The target is a DUF3168 domain-containing protein from Mobiluncus. Its binding site combines an exposed strand edge with neighbouring helices and loops, and the binder is a 65-residue miniprotein.

Target sequence: MFTLEPARETARNLNTIFTRTQTRAIATLDPTEVTPGVHANRVIALVTAPDYTFTGTSVFEAEWEIWLIAPGAQDIETAWETLETTLEVFRQTYQVTQVKSATYQPANGASFPALICSFETVHTTNQ

Starting binder sequence: SSDLEINIYGSQSKKKLRKIKILLREIAEELEKKGVYFFISLFPSDKVSDEALKKLKKILKILKQ

In silico complex, binder last:
């Protein structure tokens, strides 16, 4: 069975890590939480649906792109420092294979500087 | 729904990842024989650990008992 549970677990694990390390960041699956979160001066780790690759009958791989989105009211140097700090915490747990700089544009409103962090997970299920 | 959901955080090397994928396939085969519904996830991390391999081997040994 293909569910949202891997994404929920990723968000829960990230929030555990951010709390334990006292990092000003919150992980969420809900894009509507991005703008309020960055206005509260937090990095938002937006967990999106992964891309799945099926390599057999019961084993599949998921490719993730997690957006680290900085508060937009700060100067650009401060935004990058905040993103670098958050990325370093994120990399303590996840084997990040690629980081891309980006701009996060919500449907309405201001854009925010961001990093897109890629990693892979492996799953097996009989559902 | 699943009777068993397991999330494992572990090894990052390509060699260890191949070994883990093999163990996951064997564990899935044993669980399938027992009629257990499962969803098992491995989240690789930058922290190097042999613990994931050791835990998966222990799980497989128990399942084969």
């Amino acid at each position: 069975m293909f569910t949202l549970e891997p994404a929920r677990e990723t968000a829960r694990n990230l929030n555990t890590i951010f709390t334990r390390t006292q990092t000003r960041a919150i992980a969420t699956l809900d894009p509507t939480e991005v703008t309020p979160g960055v206005h509260a001066n937090r990095v938002i780790a937006l967990v999106t649906a992964p891309d799945y690759t099926f390599t057999g009958t019961s084993v599949f791989e998921a490719e993730w792109e997690i957006w680290l989105i900085a508060p937009g009211a700060q100067d650009i140097e401060t935004a990058w420092e905040t993103l670098e700090t958050t990325l370093e915490v994120f990399r303590q747990t996840y084997q990040v294979t690629q980081v891309k700089s980006a701009t996060y544009q919500p449907a309405n409103g201001a854009s925010f500087p961001a990093l897109i962090c890629s990693f892979e997970t492996v799953h097996t299920t009989n559902q | 729904s699943s009777d068993l959901e397991i999330n494992i955080y572990g090894s990052q090397s390509k060699k260890k990842l191949r070994k883990i994928k093999i163990l996951l396939r064997e564990i899935a085969e044993e669980l399938e024989k027992k009629g257990v519904y499962f969803f098992i996830s491995l989240f690789p991390s930058d922290k190097v650990s042999d613990e994931a391999l050791k835990k998966l081997k222990k799980i497989l040994k128990i399942l084969k008992q």

The binder's second strand pairs with the target strand running from Phe119 to Thr125, while its first strand lies near the target helix bearing Glu9 and Asn13. Each variant is made from the incumbent, the best design so far, and judged against it. All structures are computed, and every effect comes from comparing predictions, not measurements.

The first variant changes binder aspartate 46 to valine, in the loop after the second strand. The aspartate forms a salt bridge with target Arg91. Predicted binding is weaker, and the starting design stays. The variant cannot be placed reliably on the target, so the cause is uncertain: the salt bridge is no longer possible, but a branched side chain may also suit this loop poorly.

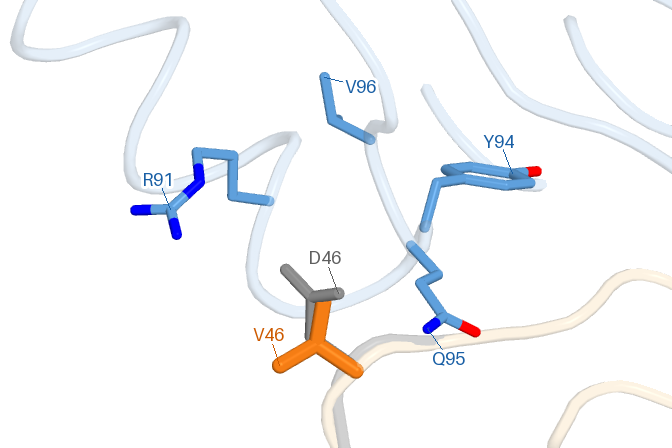
Aspartate 46 to valine, with the old side chain in gray, the new one in orange, and target Arg91, Tyr94, Gln95 and Val96 in blue. Only one of the repeated predictions is pictured each time, with dashes for its possible hydrogen bonds; the description keeps to bonds found in a majority of the models.

Next, arginine 25 to methionine in the binder's first helix is paired with leucine 42 to valine in its second strand. Arg25 has no consistent partner, while Leu42 makes a backbone hydrogen bond with target Val122. This variant outperforms the start by a wide margin in silico and becomes the incumbent. Met25 rests against target Thr57 and Val59, and Val42 keeps the backbone bond. Elsewhere, binder Leu17 meets target Val122, binder Lys21 meets target Val59, and binder Ser11 hydrogen-bonds to target Gln95. A flexible, nonpolar methionine plausibly suits this patch better than a charged arginine, but the effects of the two substitutions cannot be separated.

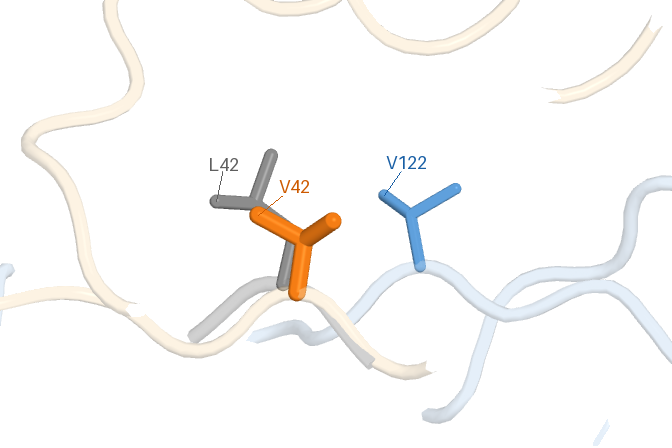
Leucine 42 to valine, beside target Val122.

Alanine 28 to glutamate alters a position on the same binder helix that only grazes target Ser58 and Thr124. The substitution is expected to reduce affinity sharply, so alanine is retained. No dependable bound arrangement emerges. A likely explanation is that the helix lies too close to the target here to admit a longer, charged side chain.

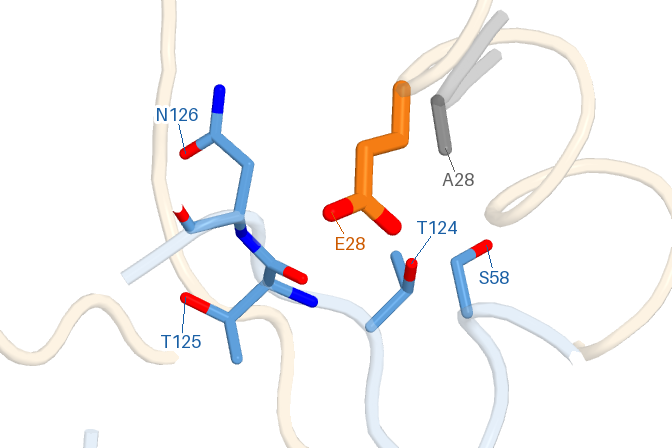
Alanine 28 to glutamate, overlaid on the incumbent's pose near target Ser58, Thr124, Thr125 and Asn126.

In the binder loop leading into the second strand, valine 36 to isoleucine enlarges a residue whose backbone hydrogen-bonds to target Asn126. The change is predicted to be advantageous and is carried forward. Ile36 makes the same bond, and the differences appear farther away. Binder Tyr9 shifts its packing from target Glu9 to Tyr94, and binder Pro44 from target Tyr94 to Glu120. Binder Ser11 loses its bond to target Gln95, and the like-charged Glu5 residues of the two chains come close. These mixed changes do not readily explain the gain.

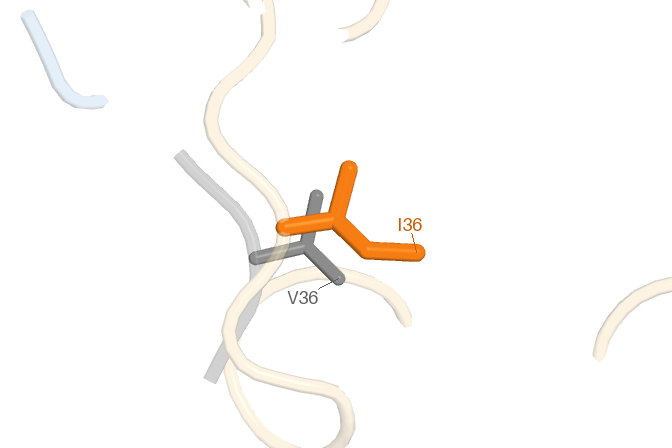
Valine 36 to isoleucine, with no target residue near enough to be drawn.

Proline 44 to leucine falls at the end of the binder's second strand, where the ring nestles against target Gln95, Phe119 and Glu120. The variant underperforms badly in silico and is set aside. Its position on the target is unresolved. Proline is compact and restricts the backbone, and either property may help the strand end fit here.

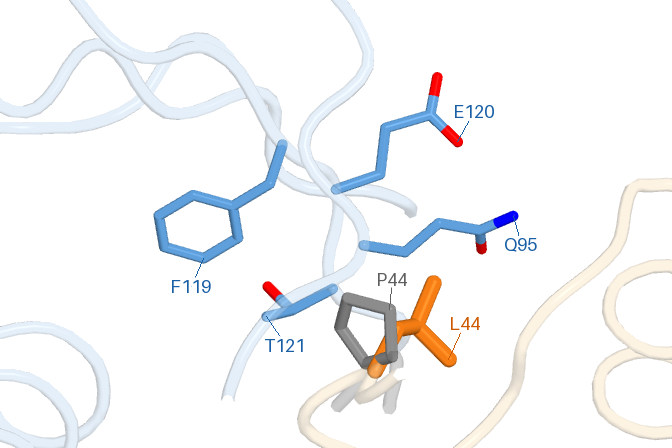
Proline 44 to leucine, among target Gln95, Phe119, Glu120 and Thr121.

Another variant combines serine 1 to lysine with leucine 17 to methionine. At the binder's tip, the Ser1 backbone hydrogen-bonds to target Gln127, and in its first helix Leu17 leans on target Val122. Predicted binding is much weaker, and neither substitution is kept. Without a trustworthy model of the complex, altered packing at target Val122 and an added charge at the binder's terminus both remain possible causes.

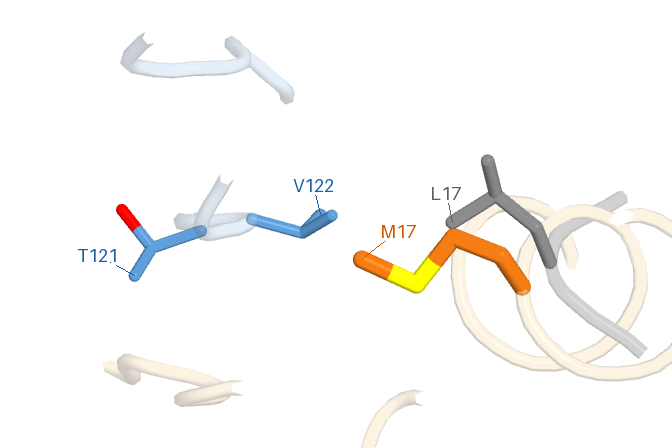
Leucine 17 to methionine, near target Thr121 and Val122.

Aspartate 46 to proline revisits the loop after the binder's second strand. In the current incumbent, the aspartate only skims the target stretch from Arg91 to Gln95. The substitution is expected to enhance affinity and joins the incumbent. Pro46 settles against target Gln92, Thr93 and Tyr94. Since valine was unfavorable here, albeit in an earlier background, removing the charge is probably not the whole explanation. The ring may hold the loop in a shape that fits this surface.

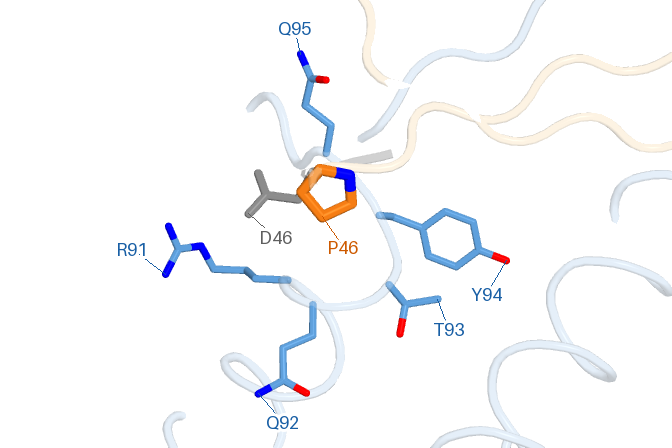
Aspartate 46 to proline, alongside target Arg91 through Gln95.

Serine 41 to alanine removes a hydroxyl from the middle of the binder's second strand, where the serine hydrogen-bonds to target His123. This is predicted to be highly damaging, and serine stays. Ala41 still touches the histidine but lacks the bond, and binder Tyr9 also loses its hydrogen bond to target Asn13. Nonpolar contact appears to be a poor replacement for a well-placed polar interaction.

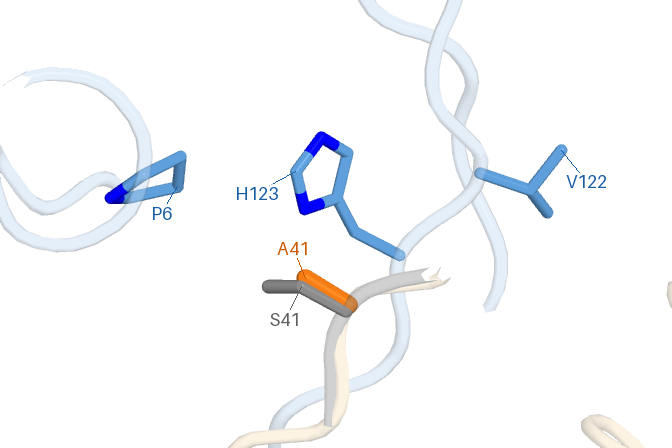
Serine 41 to alanine, with target Pro6, Val122 and His123.

Serine 45 to phenylalanine puts an aromatic ring at a binder loop position in light contact with target Thr93 and Gln95. The variant underperforms the incumbent in silico and is dropped. Phe45 lies against target Thr93 and Tyr94, and binder Pro46 reaches target Gln95. However, binder Tyr9 loses its hydrogen bond to target Asn13 and its packing against target Asn13 and Tyr94. The new ring may gain its contacts by displacing more useful ones.

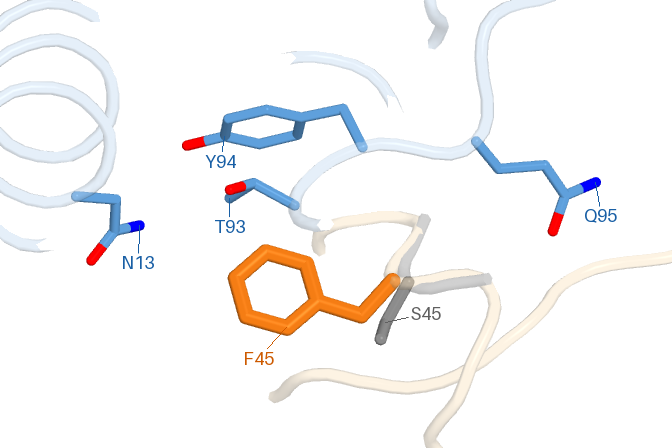
Serine 45 to phenylalanine, near target Asn13, Thr93, Tyr94 and Gln95.

Leucine 24 to glutamate is then tried with proline 46 to isoleucine. Leu24, on the binder's first helix, covers target Val122 and Thr124, while binder Pro46 contacts target Gln92 through Tyr94. Together the substitutions are expected to hurt binding severely, so the incumbent stands. The prediction yields no convincing placement. Burying a charge against the target strand could be costly, as could freeing the loop from its proline, and this pair does not distinguish them.

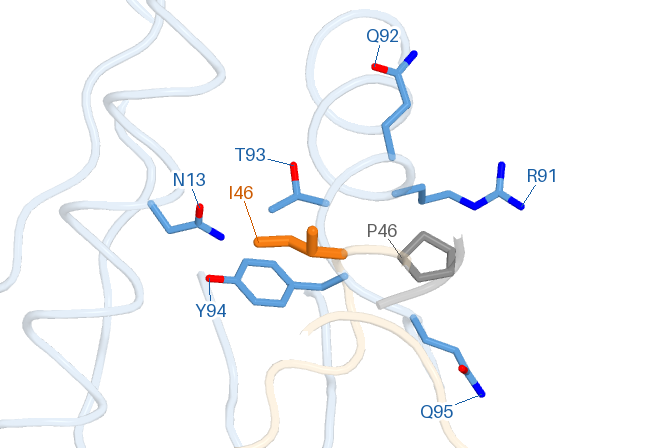
Proline 46 to isoleucine, superimposed on the incumbent's pose beside target Asn13 and Arg91 through Gln95.

Just before the binder's second strand, tyrosine 37 to lysine replaces a residue that brushes target Asn126 and Gln127. The substitution is predicted to be tolerated, with essentially no change, and the incumbent keeps its tyrosine. Lys37 lies along target Gln127. This peripheral side chain seems to contribute little in either form.

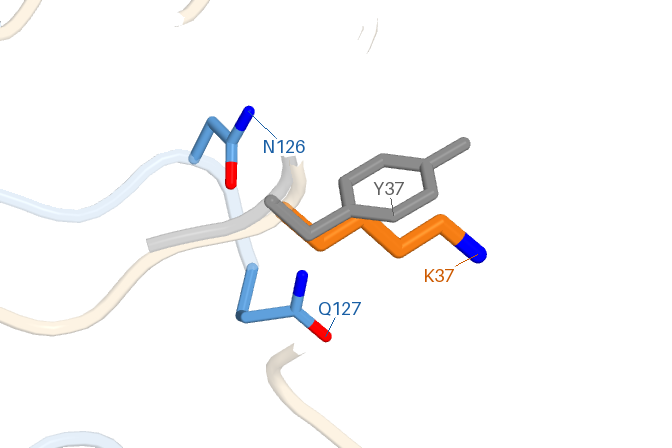
Tyrosine 37 to lysine, next to target Asn126 and Gln127.

Leucine 24 to isoleucine changes only the branching of the binder side chain that sits over target Val122 and Thr124. Predicted binding is far weaker, and leucine remains. The bound geometry is too uncertain to show new contacts. Isoleucine branches next to the backbone and is somewhat less favorable in helices, so this position may need leucine's shape as well as its hydrophobicity.

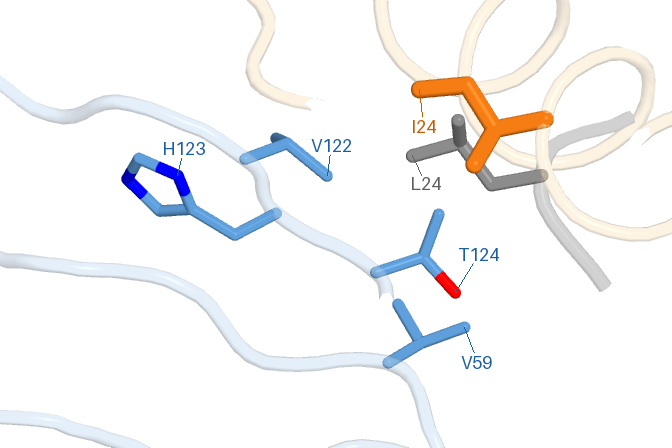
Leucine 24 to isoleucine, facing target Val59, Val122, His123 and Thr124.

Phenylalanine 38 to serine affects the start of the binder's second strand. Phe38 spreads across target Thr124, Thr125 and Asn126, and its backbone hydrogen-bonds to the latter two. The change is expected to reduce affinity greatly and is not adopted. No well-defined complex results. Serine could in principle make the same backbone bonds, which suggests that the ring's packing helps hold this end of the strand in place.

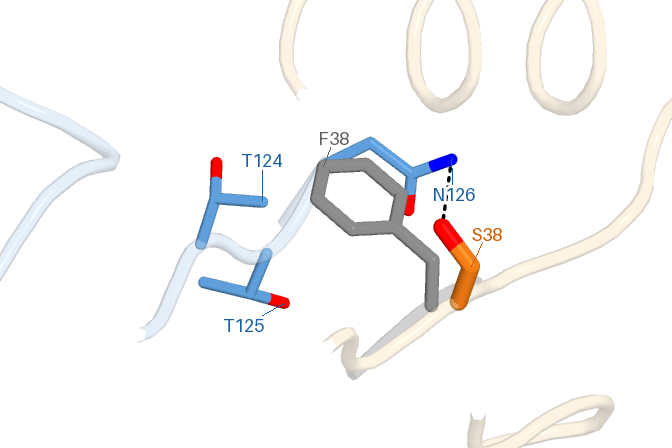
Phenylalanine 38 to serine, beside target Thr124, Thr125 and Asn126.

Farther along that binder strand, valine 42 to serine alters a residue that pairs through its backbone with target Val122. The variant underperforms heavily in silico, leaving valine in place, and it has no credible bound position. Leucine and valine both support the pairing in the models, so a nonpolar side chain may be needed to stabilize the strand. A side chain can matter even when the visible contact belongs to the backbone.

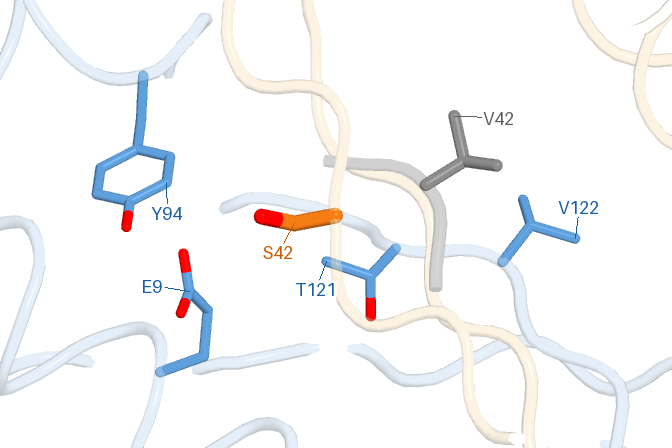
Valine 42 to serine, laid over the incumbent's pose with target Glu9, Tyr94, Thr121 and Val122.

Glutamine 12 to serine comes together with phenylalanine 43 to tryptophan. Gln12, in a binder loop, bonds through its backbone to target Gln95, and Phe43, on the second strand, fits among target Pro6, Glu9, Tyr94 and Thr121. The pair is predicted to be very damaging and is rejected. Trp43 keeps those neighbours and adds target Thr10 and Phe119, and binder Glu32 gains a hydrogen bond to target Asn126. Yet Ser12 has no stable contact, binder Pro44 stops packing against target Gln95, and binder Tyr9 loses its bond to target Asn13 and its packing with target Tyr94. The larger ring may push nearby residues out of position, although the loop substitution could also be responsible.

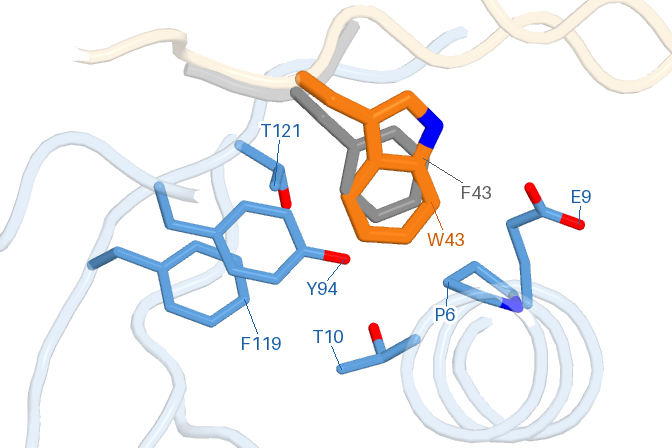
Phenylalanine 43 to tryptophan, among target Pro6, Glu9, Thr10, Tyr94, Phe119 and Thr121.

Glutamate 32 to aspartate and phenylalanine 38 to methionine change two binder residues with a shared partner. Glu32 reaches from the first helix to target Asn126, and Phe38 spans target Thr124 through Asn126. Predicted binding is substantially weaker, and both original residues stay. The variant cannot be positioned with confidence. Loss of the ring would be consistent with the serine result at position 38, but the shorter reach of aspartate may contribute.

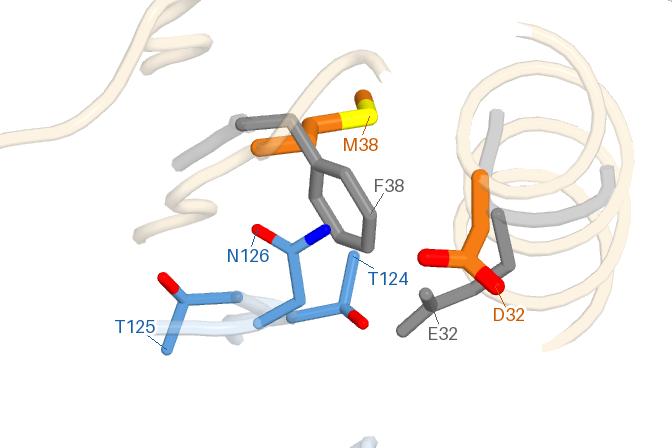
Phenylalanine 38 to methionine and glutamate 32 to aspartate, overlaid on the incumbent's pose near target Thr124, Thr125 and Asn126.

Alanine 28 to leucine is combined with phenylalanine 39 to isoleucine. Binder Ala28 now sits against target Thr124, while Phe39, on the binder's second strand, contacts target Phe2, Pro6, His123 and Thr125. The combination is expected to hurt binding greatly and is not kept. Its mode of binding is unclear. Crowding at position 28 would agree with the glutamate result, although losing the broad aromatic surface at position 39 is also a plausible cause.

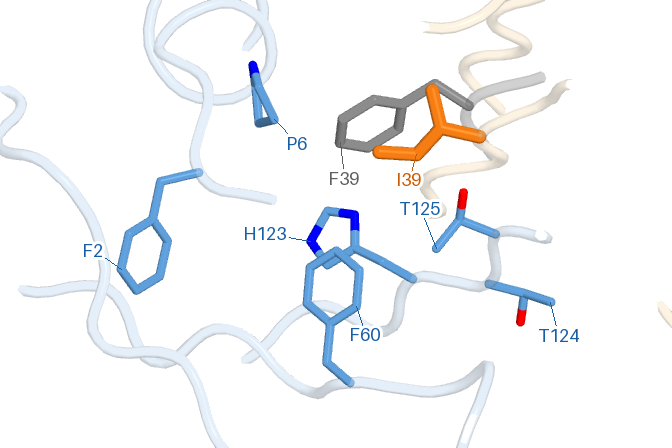
Phenylalanine 39 to isoleucine, with target Phe2, Pro6, Phe60 and His123 through Thr125.

The best design overall carries arginine 25 to methionine, valine 36 to isoleucine, leucine 42 to valine and aspartate 46 to proline. It far outperforms the start in silico, and its interface is predicted with confidence.

Final binder sequence: SSDLEINIYGSQSKKKLRKIKILLMEIAEELEKKGIYFFISVFPSPKVSDEALKKLKKILKILKQ

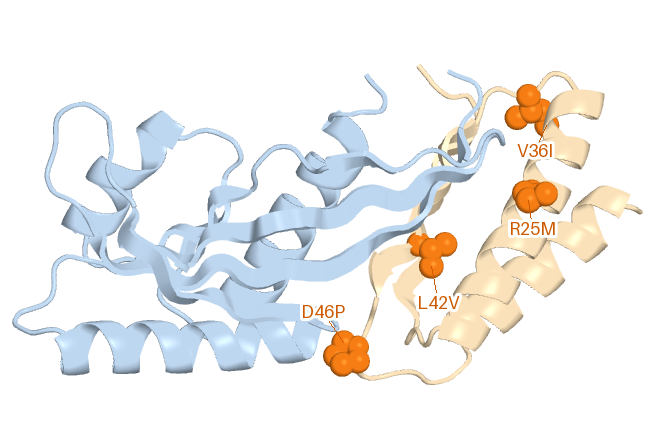
The final complex, with the target in pale blue, the binder in pale orange, and side chains that differ from the start as orange spheres.

For this target, the predictions favor a binder strand that pairs with target Val122, Thr124 and Asn126 through the backbones of binder Val42, Ile40 and Phe38. Along that strand they prefer an aromatic ring at 38, a serine at 41 to bond with target His123, a nonpolar residue at 42 and proline at 44. The phenylalanines at 39 and 43 make broad contacts, though each was replaced only alongside another substitution. In the flanking binder loops, isoleucine is preferred at 36 and proline at 46, while 37 accepts tyrosine or lysine.

On the binder's first helix, the favored design presents Leu17 and Leu24 to the target strand, a small alanine at 28, Met25 against target Thr57 and Val59, and Lys21 in a salt bridge with target Glu61. The predictions argue against a long, charged side chain at binder position 28, altered branching at 24 and serine at 38 or 42. They also counsel caution with larger rings at 43 and 45, where added contact coincides with the loss of binder Tyr9's interactions with target Asn13 and Tyr94.